We started with an 89-residue minibinder set against a bacterial DUF4160 domain-containing protein.

Here is the target: MGTVYRLGKLRIVVYAGDHAPPHFHIQGPGYALAVAIESMEIIAGSTQARGYDEAMRWAVENQATIRAAWDRLNGELR

And here is the starting design: SIYKRVISFLDNLLQLVKNNPGITKAQVKAFIQAKMKEVKNIDPDLFDFADFLEEMLDDTDEDELPDFIKLAKQLREVQKRLLAEAESQ

Predicted complex (target, then binder):
């Protein structure tokens, strides 16, 4: 698992060993989301997390960084 | 996949909390650490997930433990959704 961004207690993370479409997680106290890397659409979880807007803004601006983390942790896509 | 293993871990954690209404942060941490020791060098992905959860717990004050439990419940639901997506392909 790789943390690519940290804002207070909120984190953007990519898990290793995953076979789902490329995605990342926004996680923090009391909330968790999974977001598709290519579309930036929410796969699962709630958008009512504190700091969601800022985390998504960062994710959009840094999509290439998130994809690089996915590729590094999941290798030749499974 | 990691989804089933994470769901199982979170189910056990949430059952522990349900069975112990006065559970402390230290008791929750001990449960997570026991899982980390169990899976170290065996299941690196589950180890990494449990390590993340411990880090979030460390950032949680005792009076914020209900927020941590809410996180665990949301993580479980996210993993169940991802498992359903993977199985529908």
């Amino acid at each position: 698992m790789g943390t690519v961004y940290r804002l207070g207690k909120l984190r953007i993370v990519v898990y290793a060993g995953d076979h789902a479409p490329p995605h990342f997680h926004i996680q923090g106290p009391g909330y968790a989301l999974a977001v598709a890397i290519e579309s930036m659409e929410i796969i699962a979880g709630s958008t009512q997390a504190r700091g969601y807007d800022e985390a998504m803004r960062w994710a959009v601006e840094n999509q290439a960084t998130i994809r690089a983390a996915w590729d590094r942790l999941n290798g030749e896509l499974r | 996949s990691i989804y089933k293993r994470v769901i199982s871990f979170l189910d056990n954690l949430l059952q522990l909390v349900k069975n112990n209404p006065g559970i402390t942060k230290a008791q929750v941490k001990a449960f997570i650490q026991a899982k980390m020791k169990e899976v170290k060098n065996i299941d690196p992905d589950l180890f990494d997930f449990a390590d993340f959860l411990e880090e979030m717990l460390d950032d949680t004050d005792e009076d914020e433990l209900p927020d941590f439990i809410k996180l665990a419940k949301q993580l479980r639901e996210v993993q169940k959704r991802l498992l359903a997506e993977a199985e529908s392909q």

Nothing here was made or tested in a laboratory; the structures and binding effects are all predictions.

The binder's helix 4 lay across the target's strands, from H23 to A32. The binder's acidic E55, D59 and E64 faced a basic patch formed by target R6, K9 and R11. On helix 3, F49 rested against target Y15, while helix 1 reached target D18 through Y3.

## Design 1: F52Y/E55W/L75W/L82Y

On helix 3, F52 touched target M1 and Q27, and E55 paired with target R6 and R11. On helix 4, L75 met target Q27 and A32, and L82 met target H23. Relative to the starting design, our first parent sequence, this variant was predicted to bind worse. It could not be placed reliably on the target, perhaps because of the added bulk.

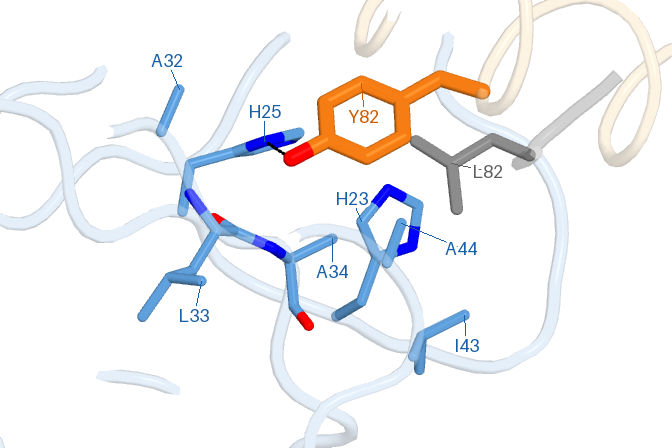
L82Y near target H23, A34 and I43, with the old side chain gray, the new one orange and target residues blue. Throughout, dashed lines are the polar contacts of just the one model drawn; some don't hold up in repeat predictions, and the text doesn't count them.

## Design 2: F49W/E55I/L71V/V78N

These mutations replaced the salt-bridging E55 along with F49, L71 and V78, which touched target Y15, Y31 and A44 respectively. The prediction was that this variant might well bind less tightly than the parent sequence. Its placement was also uncertain, and no single mutation could be blamed.

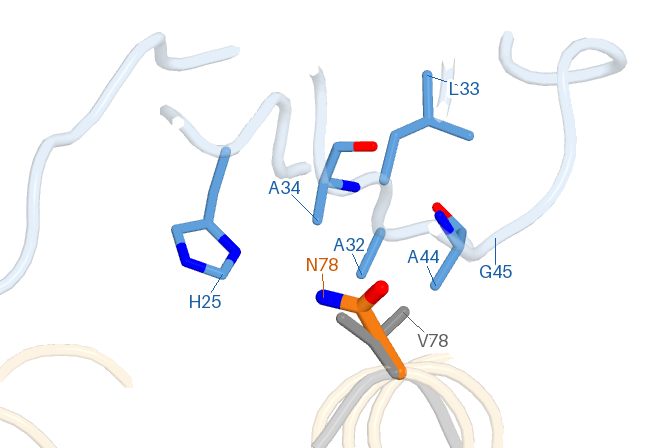
V78N near target A32, A34 and A44, with the variant overlaid on the parent's pose.

## Design 3: Q74F

Q74, on helix 4, hydrogen-bonded to the target backbone from G30 to A32. The likely effect of Q74F was that predicted binding got neither stronger nor weaker. The ring lay against target G30, A32 and S46, so packing may have offset the lost hydrogen bonds.

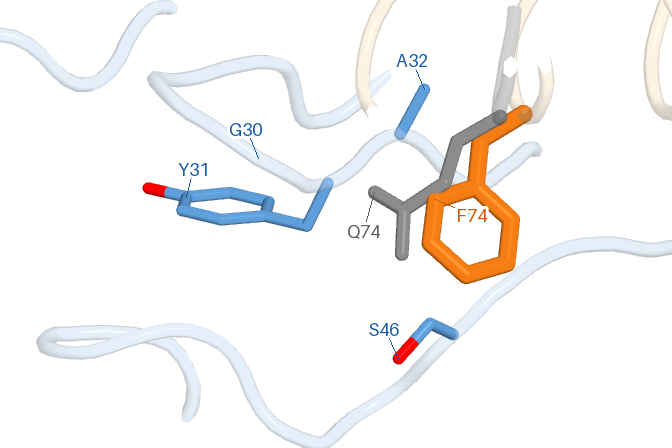
Q74F beside target G30, Y31, A32 and S46.

## Design 4: Y3R

Y3, on helix 1, leaned on target D18 and hydrogen-bonded to it. Relative to the parent sequence, Y3R was predicted to bind about the same. Arginine formed a salt bridge with that aspartate, apparently a fair exchange, and the parent stayed unchanged.

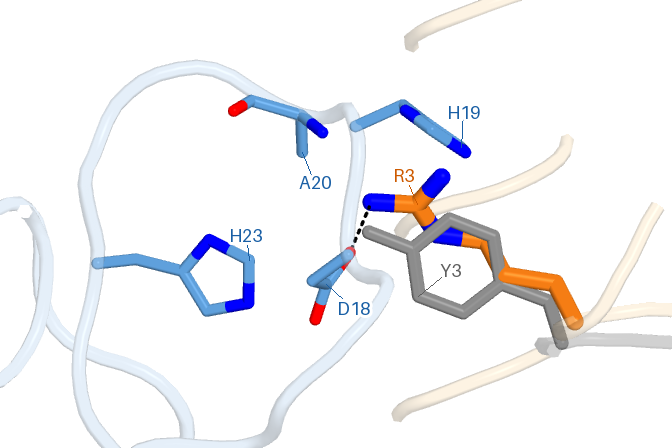
Y3R beside target D18, H19 and A20.

## Design 5: V6Y

V6, a turn further along helix 1, had no lasting contact with the target. Taken alone, V6Y was predicted to bind far more tightly than the parent sequence. Tyrosine hydrogen-bonded to the backbone of target A16, and binder I2 settled against target G17. The longer side chain probably anchored helix 1 to this loop. We carried V6Y forward.

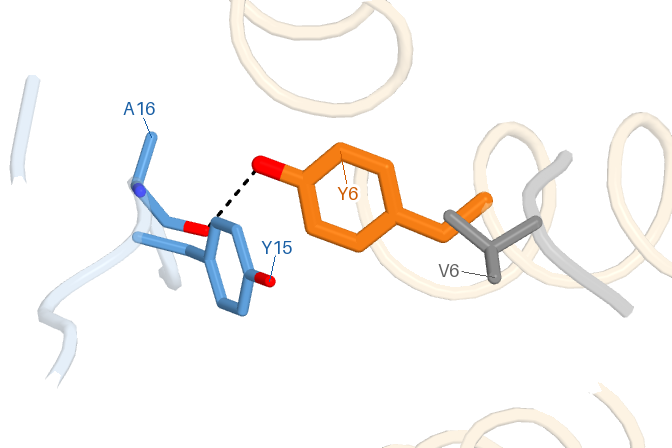
V6Y beside target Y15 and A16.

## Design 6: I2M

I2 now rested on target G17. The expected effect of I2M was much weaker binding. Methionine touched target A16 instead, and binder Y3 lost contact with target A20. Compact, branched isoleucine may have seated the helix end better than a flexible chain could.

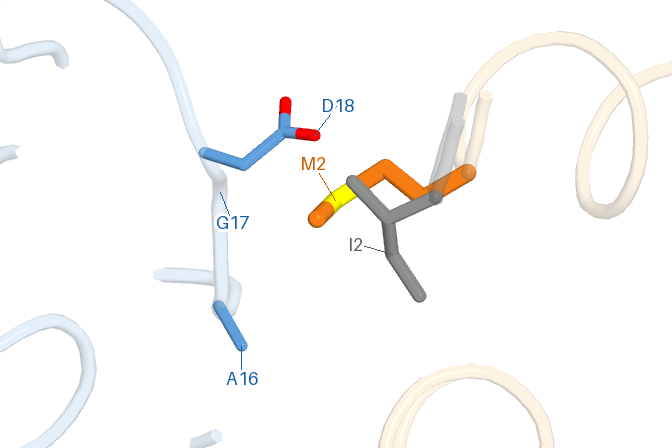
I2M beside target A16, G17 and D18.

## Design 7: L82F

L82, on helix 4, sat among target H23, A34 and I43. Relative to the parent sequence, L82F was predicted to bind far worse. Phenylalanine kept those same neighbors, so the contacts did not explain the drop; possibly the site fitted a rigid ring poorly.

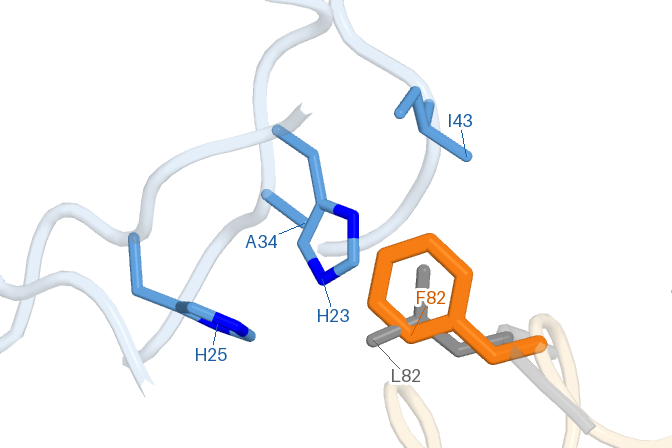
L82F among target H23, A34 and I43.

## Design 8: F52H/V78I/Q79F/E85I

F52 lay against target M1, R11, V13 and Y15, and V78 against target A32 and A44. Q79 only grazed target H25, as E85 did target H19 and P21. Taken together, these mutations gave a variant predicted to bind about as tightly as the parent sequence. Histidine hydrogen-bonded to target Y15 and Q27, and the other replacements added packing. Gains and costs may have cancelled, and none of the mutations was kept.

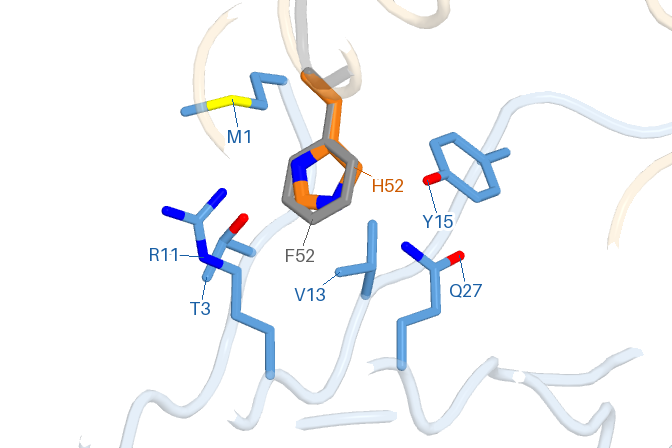
F52H near target R11, V13, Y15 and Q27.

## Design 9: F52S

This time F52, spanning target M1, R11, V13 and Y15, changed alone. The likely effect of F52S was stronger predicted binding. Serine hydrogen-bonded to target Y15, and binder Y6 gained contact with that ring too. A small polar group seemingly suited this partly polar surface better than a large hydrophobe. This became the parent sequence.

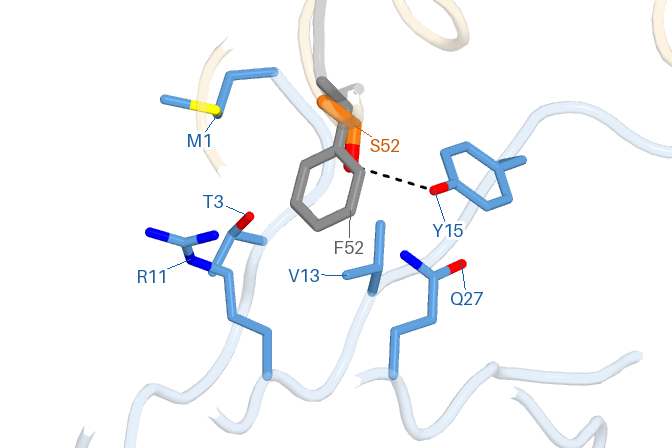
F52S near target V13, Y15 and Q27.

## Design 10: S52N/L71M/L75E/E85I

S52 hydrogen-bonded to target Y15, both leucines touched target Q27 and A32, and E85 skimmed target H19 and I43. Relative to the parent sequence, this combination was predicted to bind better. E75 hydrogen-bonded to target H25 and Q27, and M71 covered target G28, G30 and Y31. N52 stayed against target Y15, while I85 remained peripheral. Giving polar strand residues a partner plausibly helped, though no mutation was isolated. All four went forward.

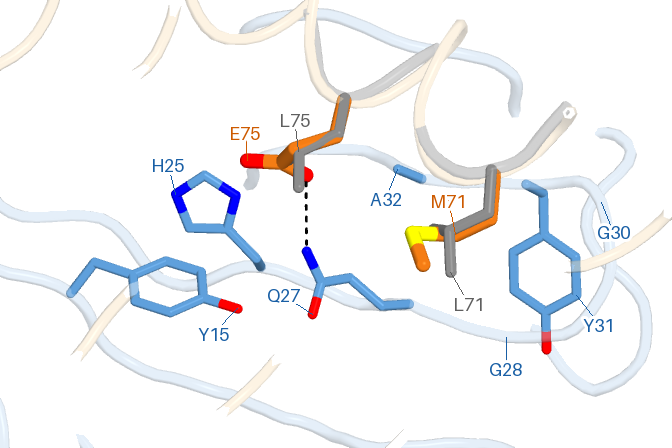
L71M/L75E near target H25, Q27, G30 and Y31.

## Design 11: Y6V

Y6 lay against target Y15 and bonded to the backbone of target A16. Taken alone, Y6V was expected to bind less tightly than the parent sequence. Valine made no steady contact, suggesting that tyrosine's reach still mattered, even though binder N52 picked up hydrogen bonds.

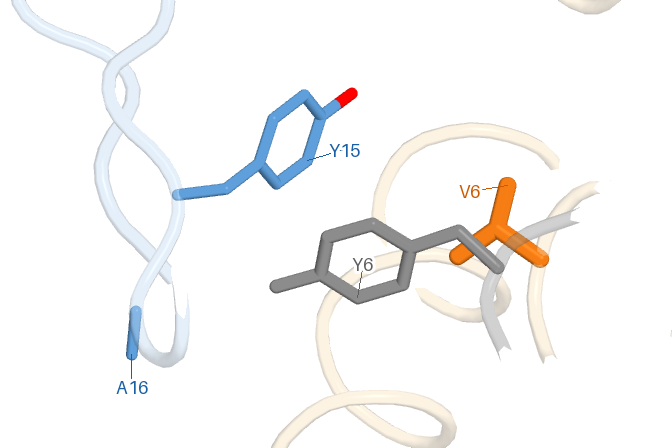
Y6V beside target Y15 and A16.

## Design 12: I2T/Y3G/N52W/E64Y

I2 and Y3 held the target loop around G17, N52 touched target Y15, and E64 paired with target K9. The computed effect of these mutations was much weaker binding. Threonine and tryptophan found contacts, but G3 and Y64 held none, and binder E75 lost its bond to target H25. Lost anchors or renewed bulk at position 52 could have been responsible.

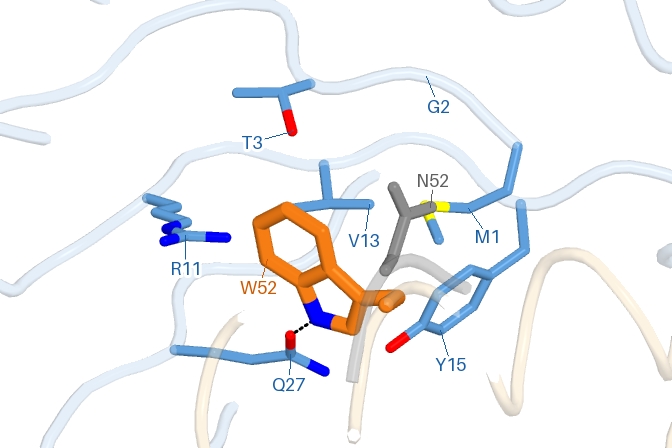
N52W near target M1, T3, R11, V13 and Q27.

## Design 13: D48T

D48, on helix 3, only brushed target M1, G2, V14 and Y15. Relative to the parent sequence, D48T was predicted to bind about the same. Threonine was similarly distant, so this position probably contributed little. The parent kept D48.

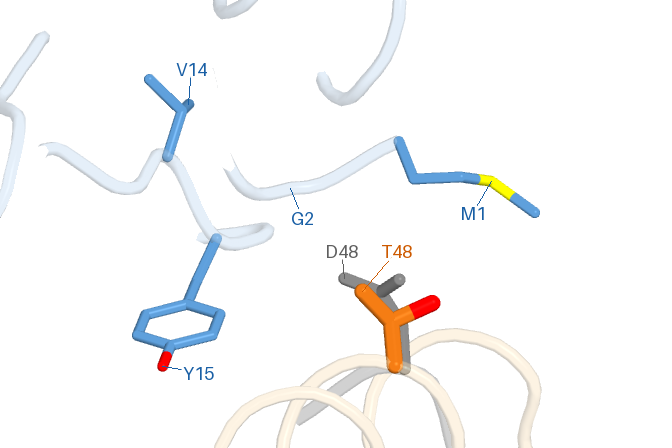
D48T near target M1, G2, V14 and Y15.

## Design 14: Q79Y

Q79, on helix 4, scarcely reached target H25. On its own, Q79Y was expected to bind far less tightly than the parent sequence. Tyrosine gained packing and a hydrogen bond with that histidine, but binder Y3 shifted its hold around target D18. The local gain may have disturbed helix 1.

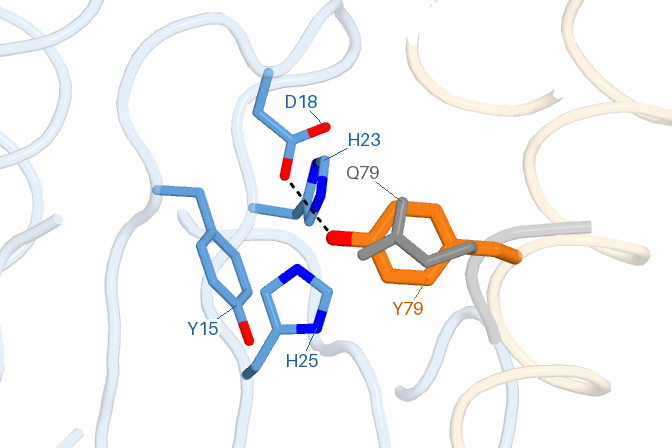
Q79Y near target Y15, D18 and H25.

## Design 15: Y6L

We returned to Y6, with its contacts to target Y15 and A16. The likely effect of Y6L was weaker predicted binding. Leucine, like valine, had no steady partner, so hydrophobicity alone seemed insufficient.

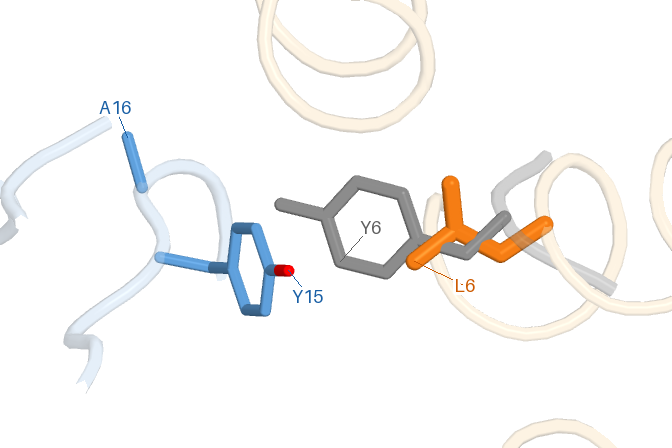
Y6L beside target Y15 and A16.

## Design 16: F49W/E64D/V78K/A86G

F49 touched target Y15, E64 paired with target K9, V78 met target L33, A34 and A44, and binder A86 met target H19. Relative to the parent sequence, this variant was predicted to bind far worse. The shorter D64 hardly reached its partner, G86 lost contact, and binder Y6 left target Y15, which W49 still touched. Binder K78 hydrogen-bonded to target H25 but brought charge into a mostly nonpolar site. Any of these could have contributed.

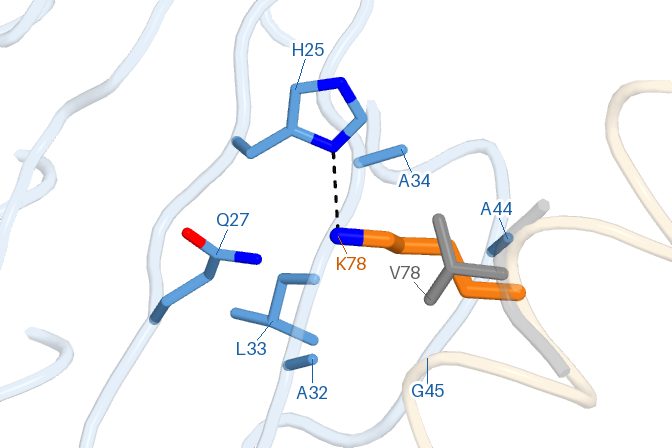
V78K among target H25, L33, A34 and A44.

## What this target wants

Design 10 finished best, with far better predicted binding than the start and a confidently modelled interface. It carried V6Y/F52N/L71M/L75E/E85I.

Here is its sequence: SIYKRYISFLDNLLQLVKNNPGITKAQVKAFIQAKMKEVKNIDPDLFDFADNLEEMLDDTDEDELPDFIKMAKQEREVQKRLLAIAESQ

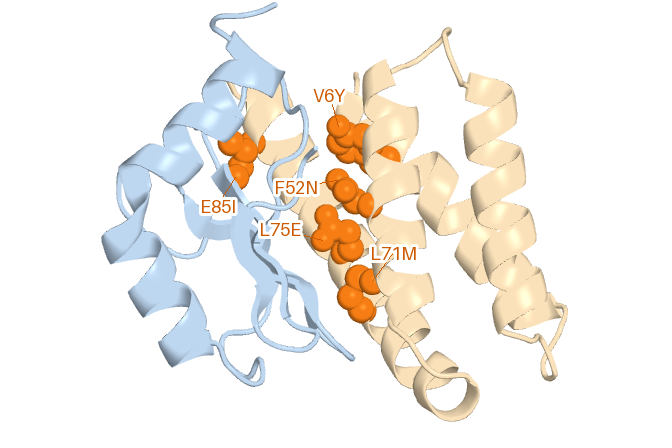
The final complex, with the target pale blue, the binder pale orange and side chains that differ from the start as orange spheres.

On helix 1, the predictions favored tyrosine at position 6, reaching target Y15 and A16, and isoleucine at 2, against target G17. Position 3 accepted tyrosine or arginine beside target D18. On helix 3, they favored a small polar residue at 52, next to target Y15. The best design also kept acidic residues at 55, 59 and 64, facing target K9 and R11.

Along helix 4, M71 and E75 were favored as part of a group, with the glutamate meeting target H25 and Q27, while V78 and L82 supplied aliphatic packing. The predictions argued against valine or leucine at 6, methionine at 2, tyrosine at 79 and phenylalanine at 82. They favored extra bulk most clearly where it bridged a gap to the target's loop.